Tuning a nanobody against a carboxymuconolactone decarboxylase-like protein

The target is a carboxymuconolactone decarboxylase-like domain-containing protein from Bacilli, and the sequence used here may be a single domain of it. The site is mostly helical, with aromatic and aliphatic side chains set among lysines and glutamates.

Target sequence: MVKNPAFEEFKETFPESGVLFGELFNTVAGVALDEKTKQLVYLGILTTVRYAPAVRVHIHKALEAGATKEEIQEAMMLTIPAGGLCNFLAVFPDVKDELQR

Starting binder, a 123-residue nanobody: QVQLVETGGGLVQPGGSLRLSCTASGFPFASKFMNWVRQAPGKGLEWLSGIEGFIDSDYYVDSVKGRFTISRDNAKNTLYLQMNSLQPDDTAVYFCARFERVLSLPGSPRDYWGQGTQVTVSS

Backbone model:
């Protein structure tokens, strides 16, 4: 499974905060959106904040949820008009790398 | 109707390994935090590990860190526990559980449990 090493260290260093953050995911990742849609939305958010390690994790989760490579690329490209090209370019090498696997 | 069915228990020698599986149905498995809990003979329930479904972030009680690995396959609605370096005091009934609150105490009316699978570690 693709992991974010910084997040693993966060959980190790701050175990109570790590558990609470997992609880936050359990609460906010509800059932109104299907799994593919949730992962694609989250990829758009991660793109706008330039957080490439999490982008790698969520590309993998989106593929597992049945997203196509084209759907993943489009979801992330949609951030450009409002979030800016530079934010997309900051994570684009990681996107290409994960989608070639 | 919520169902959780554990498999993979058995008899193993000290130092051995087992992989437990839990097949889930009747709820949106991919969105739920899933747990393994055990009960040794004559003892209370001990939470061991949990995993959330969005990024598969995993959590462990200190006594099993490095020996046990939780994982999930959301496409198959299946939770796993890989148990390595098993010792006699790991002997217990192992339960798959979905709790109303993440890492909550067992026994809530809204908690769901499997039937359990016996793991026996003996020379």
């Amino acid at each position: 499974m693709v992991k974010n090493p910084a997040f693993e260290e966060f959980k190790e260093t701050f175990p109570e905060s790590g558990v609470l953050f997992g609880e936050l995911f359990n609460t906010v990742a509800g059932v109104a959106l299907d799994e593919k849609t949730k992962q694609l939305v989250y990829l758009g958010i991660l793109t706008t904040v330039r957080y490439a390690p999490a982008v790698r994790v969520h590309i993998h989760k989106a593929l597992e949820a049945g997203a196509t490579k084209e759907e993943i690329q489009e979801a992330m490209m949609l951030t450009i008009p409002a979030g800016g090209l530079c934010n997309f370019l900051a994570v684009f090498p990681d996107v290409k790398d994960e989608l070639q696997r | 109707q919520v169902q959780l069915v554990e498999t993979g228990g058995g008899l193993v020698q000290p130092g051995g390994s087992l992989r437990l599986s839990c097949t889930a149905s009747g709820f949106p498995f991919a969105s739920k935090f899933m747990n393994w809990v055990r009960q040794a003979p004559g003892k209370g329930l001990e939470w061991l590990s949990g995993i959330e479904g969005f990024i598969d972030s995993d959590y462990y009680v200190d006594s099993v860190k490095g020996r046990f690995t939780i994982s999930r396959d959301n496409a198959k609605n299946t939770l796993y526990l890989q148990m390595n370096s098993l010792q006699p005091d790991d002997t217990a009934v192992y339960f798959c559980a979905r709790f109303e609150r993440v890492l909550s105490l067992p026994g809530s009316p809204r908690d769901y449990w499997g039937q359990g699978t016996q793991v026996t570690v003996s020379s």

Residues are numbered sequentially along each chain, not by an antibody scheme. All structures and binding outcomes here are computed estimates, and none has been measured.

At the start, the nanobody's CDR2 loop meets much of the site, including target K11, F25, Y42, H58 and K61. CDR1 lies against target N26, V31 and E35, while CDR3 reaches target E23. Each mutant is made from the best design so far, called the working design, and compared with it.

1. F99L, in CDR3, is predicted to bind better. Neither phenylalanine nor leucine holds a steady contact with the target. Elsewhere, binder F33 gains packing against target E23, while CDR2 loses some contact with target F7, F25 and K61. These shifts do not explain the gain, which may come from how the smaller side chain settles within the nanobody. The working design takes on F99L.

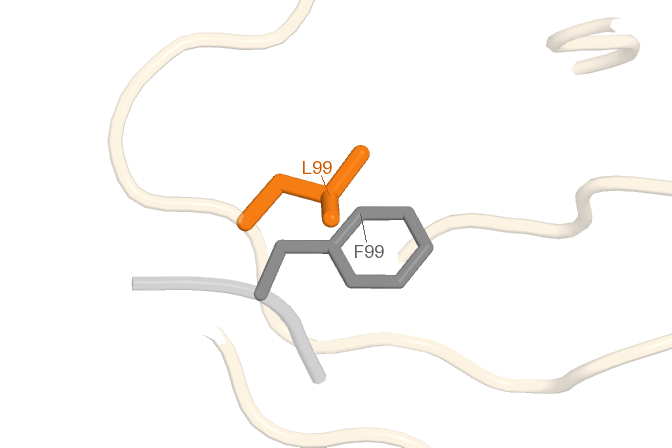
F99L, with the old side chain in gray and the new one in orange; target residues, blue in these close-ups, are too distant to appear here. Only one of the repeated predictions is pictured each time, with dashes for its possible hydrogen bonds; the text goes by what most predictions agree on, which may be fewer bonds.

2. S104Y, also in CDR3, leaves predicted binding about the same. Serine has no lasting contact with the target, and the much larger tyrosine finds none either. The working design keeps S104.

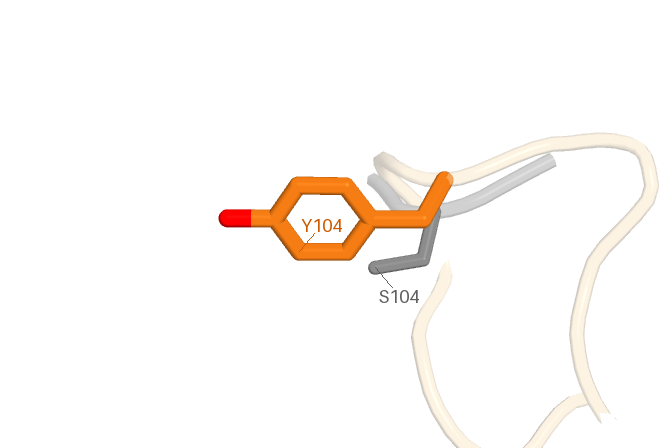
S104Y, with no target residue near enough to draw.

3. The CDR3 mutation V102P is predicted to weaken binding. Valine rests against target V19 and E23 and makes a backbone hydrogen bond to E23, whereas proline keeps only the E23 packing. Proline has no backbone NH and restricts a loop's shape, either of which could account for the lost bond. Binder F33, F54 and D56 also lose some packing, and V102 stays.

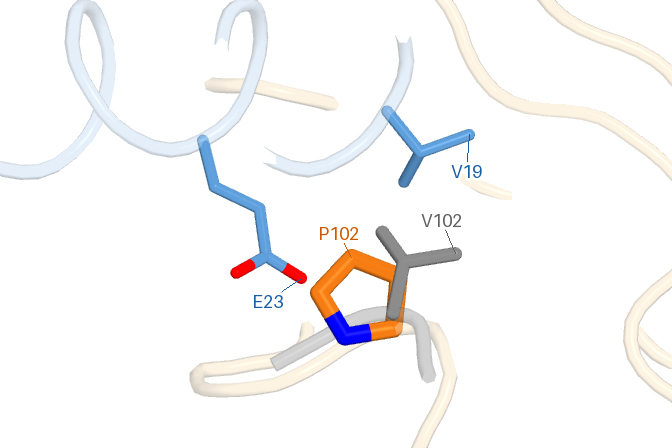
V102P beside target V19 and E23.

4. In CDR2, E52Q is predicted to boost binding. Glutamate only grazes target G22 and F25. Glutamine packs against both and hydrogen-bonds to target N26 and the backbone of G22. The side chains are nearly the same size, but the neutral amide can donate hydrogen bonds, which probably suits this uncharged patch. Binder K32 and G53 also pick up hydrogen bonds, and E52Q is carried forward.

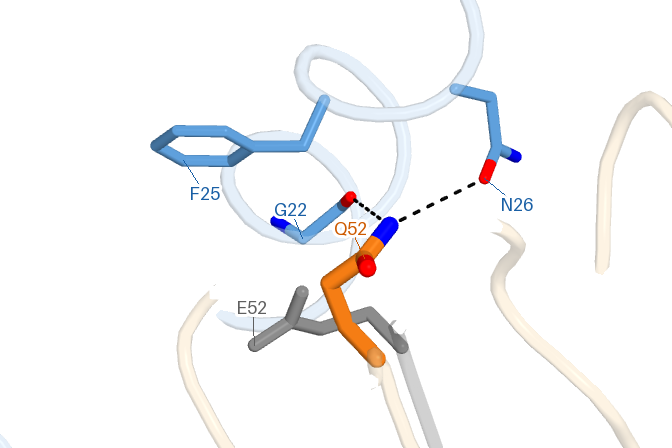
E52Q with target G22, F25 and N26.

5. F54N, in CDR2, is predicted to bind far worse. Phenylalanine nestles among target F25, A29, K38, Q39, Y42 and H58, with its backbone hydrogen-bonded to Q39. The asparagine mutant cannot be placed reliably on the target, so its contacts are unknown. A small polar group is likely a poor substitute for a ring in this partly aromatic pocket, and F54 remains.

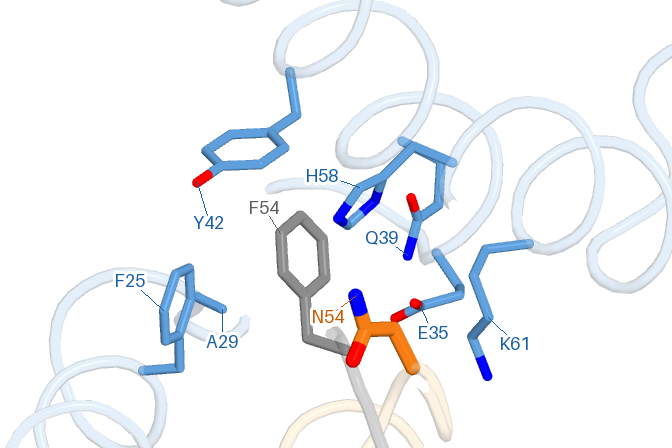
F54N laid onto the earlier design's pose, among target F25, A29, E35, Q39, Y42, H58 and K61.

6. F54Y is far inferior by the score. Tyrosine adds only a hydroxyl to the ring, yet no dependable bound arrangement emerges. The pocket may lack either room for that group or a partner to hydrogen-bond with it. The mutation is dropped.

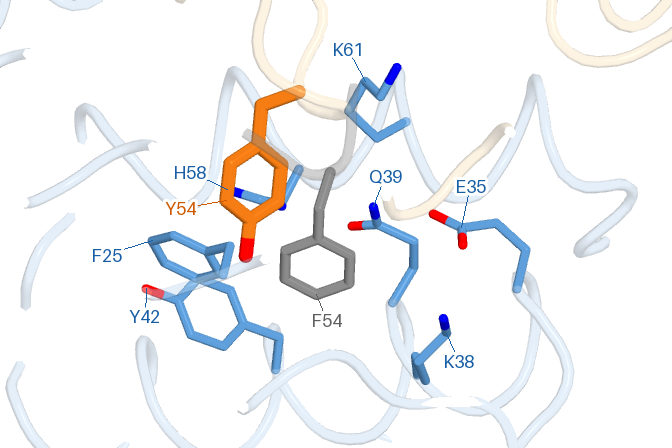
F54Y overlaid on the earlier design's pose, with target F25, E35, K38, Q39, Y42, H58 and K61.

7. P106R, in CDR3, is predicted to strengthen binding. Neither residue touches the target consistently, so any effect is probably indirect, perhaps through loop shape. Binder N74, in the framework, gains a hydrogen bond to target E64, and binder L103 packs against target V19, although binder Q52 loses its bond to the backbone of target G22. P106R joins F99L and E52Q in the working design.

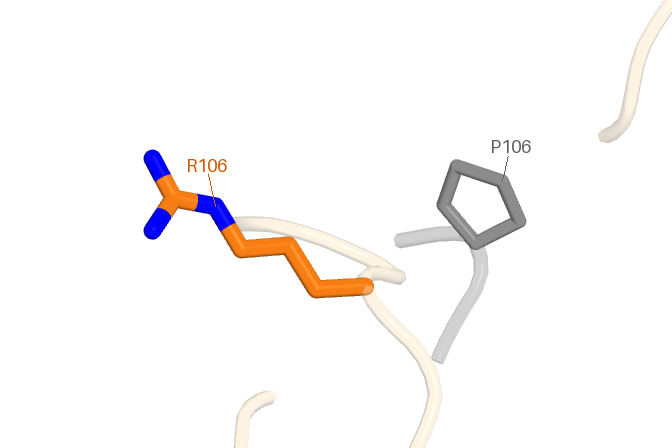
P106R, with the old binder laid onto the new pose and no target residue within drawing range.

8. The CDR1 mutation F33I is predicted to diminish binding sharply. Phenylalanine lies across target V19, G22 and E23, and its backbone hydrogen-bonds to target N26. With isoleucine, the nanobody's position becomes uncertain. Glycine leaves an open spot on a helix, and a flat ring may cover target G22 better than a branched side chain can. F33 is kept.

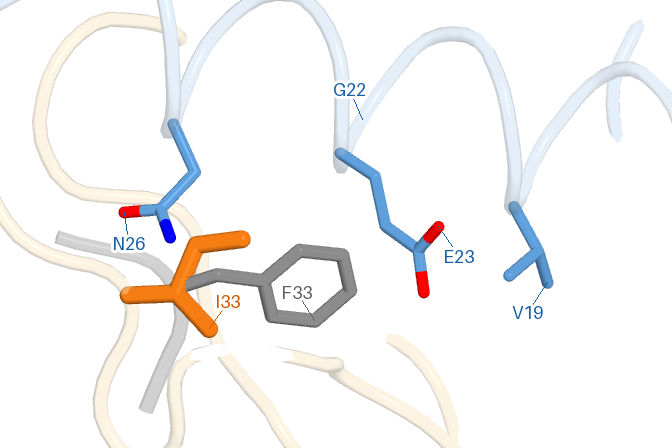
F33I with target V19, G22, E23 and N26.

9. A30S, in CDR1, makes little difference to predicted binding. Alanine and serine both sit against target E35, and the added hydroxyl picks up no hydrogen bond to the target. The working design retains A30.

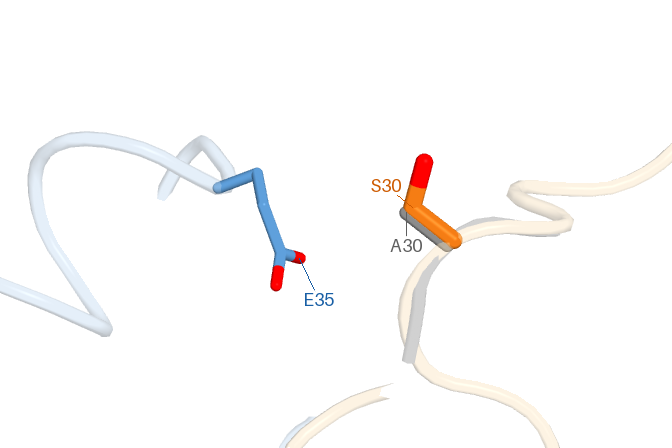
A30S next to target E35.

10. With K32R, also in CDR1, the score is roughly level. Lysine hydrogen-bonds to the backbone of target N26, while arginine packs against that residue instead. The positive charge is preserved and the exchange of contacts appears to be an even one, so K32 stays.

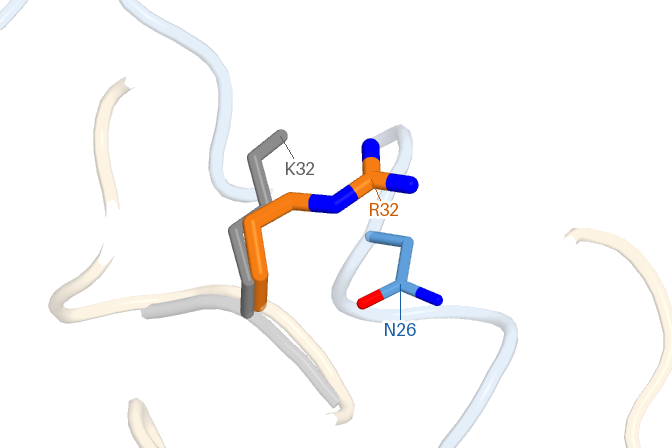
K32R next to target N26.

11. F33W is predicted to bind about as well as the working design. Tryptophan covers target V19, G22 and E23 as phenylalanine does and preserves the backbone bond to target N26, though binder I55 slips away from target F21. This surface seems to accept a larger ring without rewarding it. The mutation is not adopted.

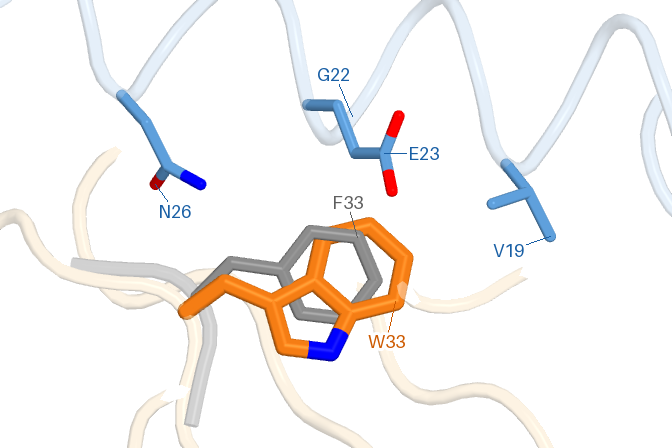
F33W alongside target V19, G22, E23 and N26.

12. F54W is predicted to weaken binding greatly. Tryptophan touches the same pocket residues as phenylalanine, but the backbone hydrogen bond to target Q39 disappears, as does a bond from binder S31 to target K38. The bulkier ring plausibly keeps the loop from seating properly. Taken with the asparagine and tyrosine mutants, this suggests a pocket closely matched to F54, which is retained.

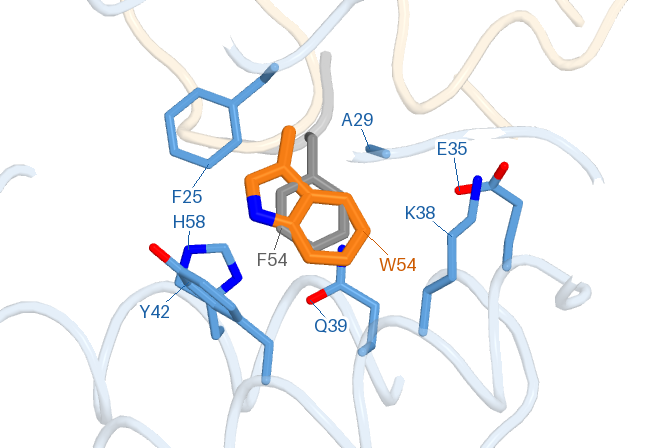
F54W among target F25, A29, E35, K38, Q39, Y42 and H58.

13. D56G, in CDR2, is predicted to bind much worse. Aspartate packs against target M1 and K61 and forms a salt bridge with the lysine. The glycine mutant yields no trustworthy complex, possibly because it both removes that charge pair and loosens the loop carrying binder F54. D56 stays in place.

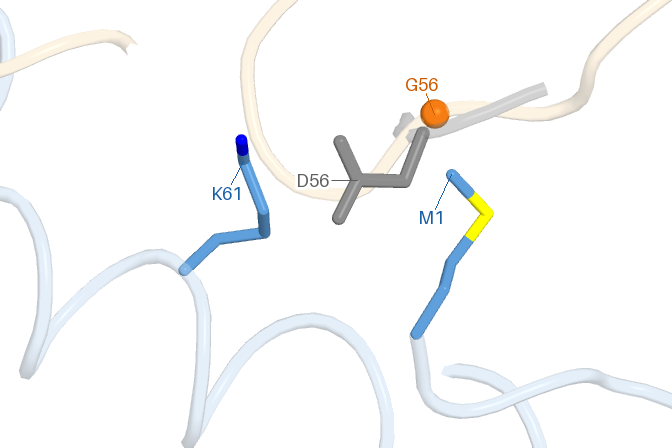
D56G laid onto the earlier design's pose, with target M1 and K61.

14. E100R, a charge reversal in CDR3, leaves the score essentially unchanged. A positive charge might be expected to suit target E23, but both glutamate and arginine only brush it, apparently too lightly to matter. The working design keeps E100.

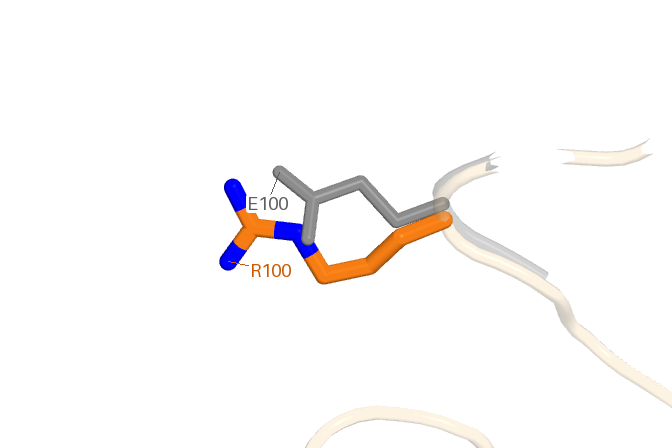
E100R, with no target residue close enough to be shown.

15. G53K, in CDR2, is markedly inferior by the score. The backbone hydrogen bond to target K61 survives, but the new lysine presses against K61 and brings two positive charges together. Hydrogen bonds from binder S31 to target K38 and binder N74 to target E64 are lost, though binder Q52 regains its bond to target G22. Repulsion and crowding are both plausible causes, and G53 is kept.

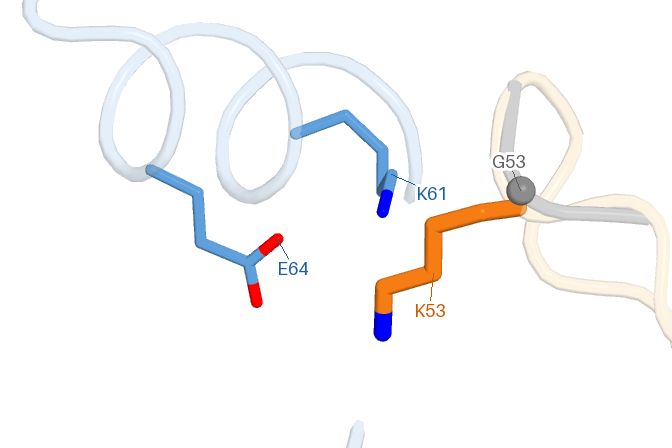
G53K with target K61 and E64.

16. F33Y is predicted to diminish binding. Tyrosine packs against target G22, E23 and N26, giving up the contact with V19 and the backbone bond to N26. Binder L103 gains target L20, but the salt bridge from binder R101 to target E23 breaks. Since the larger tryptophan is tolerated, the hydroxyl is a likelier cause than size alone. F33 remains.

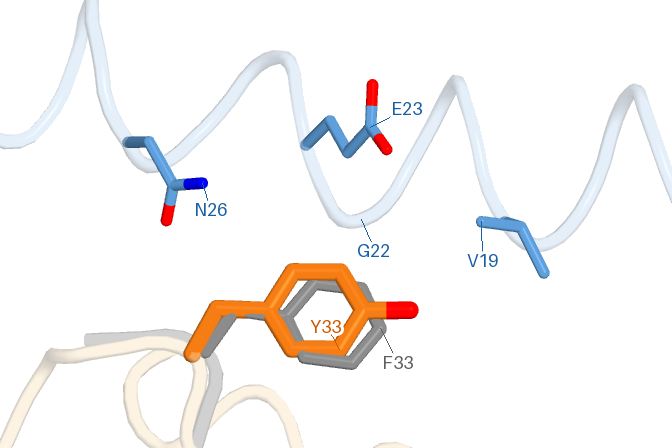
F33Y beside target V19, G22, E23 and N26.

17. Q52E, which restores the starting residue, is predicted to bind far worse. Glutamate still touches target G22 but loses the packing against F25 and the hydrogen bond to N26. Binder S31 and G53 lose their bonds to target K38 and K61, and binder D56 ends up near the like-charged target E64. This agrees with E52Q in suggesting that a carboxylate fits poorly here, so Q52 stays.

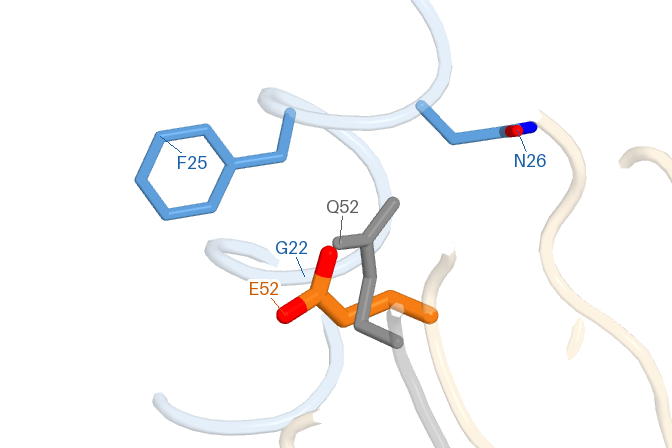
Q52E with target G22, F25 and N26.

18. Q52H is inferior by the score. Histidine keeps glutamine's contacts with target G22, F25 and N26 and adds a hydrogen bond to the G22 backbone, so local contacts do not explain the drop. Farther off, binder L99 and E100 gain backbone bonds to target N26, while binder P28, A30 and S31 let go of target V31, E35 and K38. The ring may shift the nanobody at CDR1's expense. The mutation is set aside.

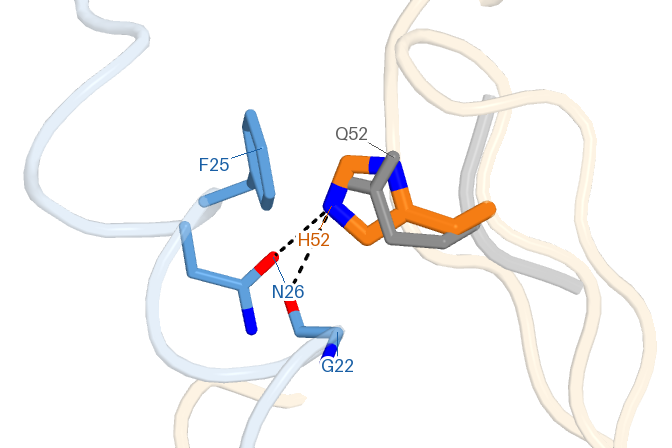
Q52H alongside target G22, F25 and N26.

19. Q52N is predicted to weaken binding. Asparagine hydrogen-bonds to the backbone of target G22 but lacks glutamine's packing against G22 and F25 and its bond to N26. Binder L99 and E100 gain backbone bonds to target N26 as binder F33 loses its own, and binder R101 loses its salt bridge. The same amide on a chain one carbon shorter probably has too little reach, and Q52 is retained.

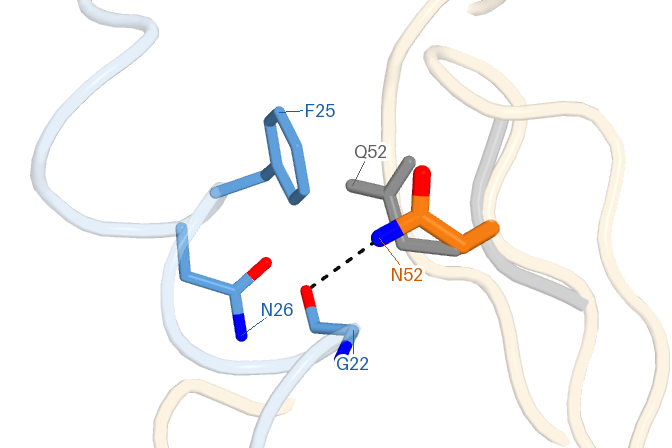
Q52N beside target G22, F25 and N26.

The best design overall carries E52Q, F99L and P106R. It is predicted to bind far better than the start, and its interface is modelled with confidence.

Final sequence: QVQLVETGGGLVQPGGSLRLSCTASGFPFASKFMNWVRQAPGKGLEWLSGIQGFIDSDYYVDSVKGRFTISRDNAKNTLYLQMNSLQPDDTAVYFCARLERVLSLRGSPRDYWGQGTQVTVSS

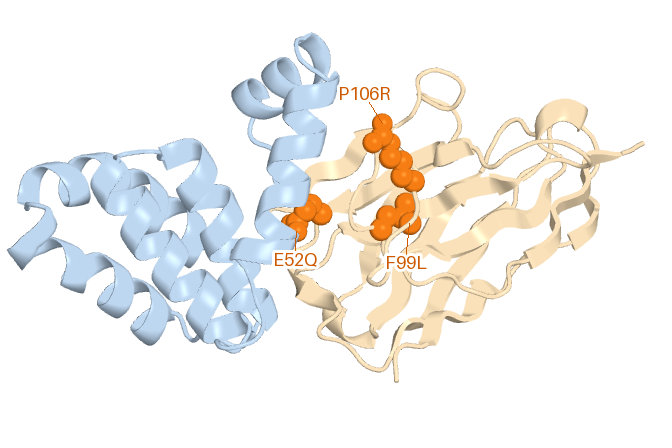
The whole final complex, with the target in pale blue, the nanobody in pale orange and the side chains changed by E52Q, F99L and P106R as orange spheres.

The predictions favor a binder anchored by CDR2. They call for phenylalanine at position 54, in the pocket around target F25, Y42 and H58, where asparagine, tyrosine and tryptophan all carry a heavy cost. Position 52 does best with glutamine, a neutral hydrogen-bond donor that reaches target F25 and N26, and worse with glutamate, asparagine or histidine. Beside target K61, the preference is for glycine at 53 and aspartate at 56, so avoid adding a lysine at the first or stripping the acid from the second. Binder I55 adds hydrophobic packing, and S57, D58 and Y59 gather around target K11, though no mutant tests these positions.

Outside CDR2, the predictions favor phenylalanine or tryptophan at position 33, lying over target V19, G22 and E23, ahead of tyrosine and far ahead of isoleucine. At 102 they prefer valine, with its backbone bond to target E23, to proline. The substitutions tried at 30, 32, 100 and 104 matter little. Leucine at 99 and arginine at 106 are favored without steadily touching the target, perhaps because they help position the residues that do.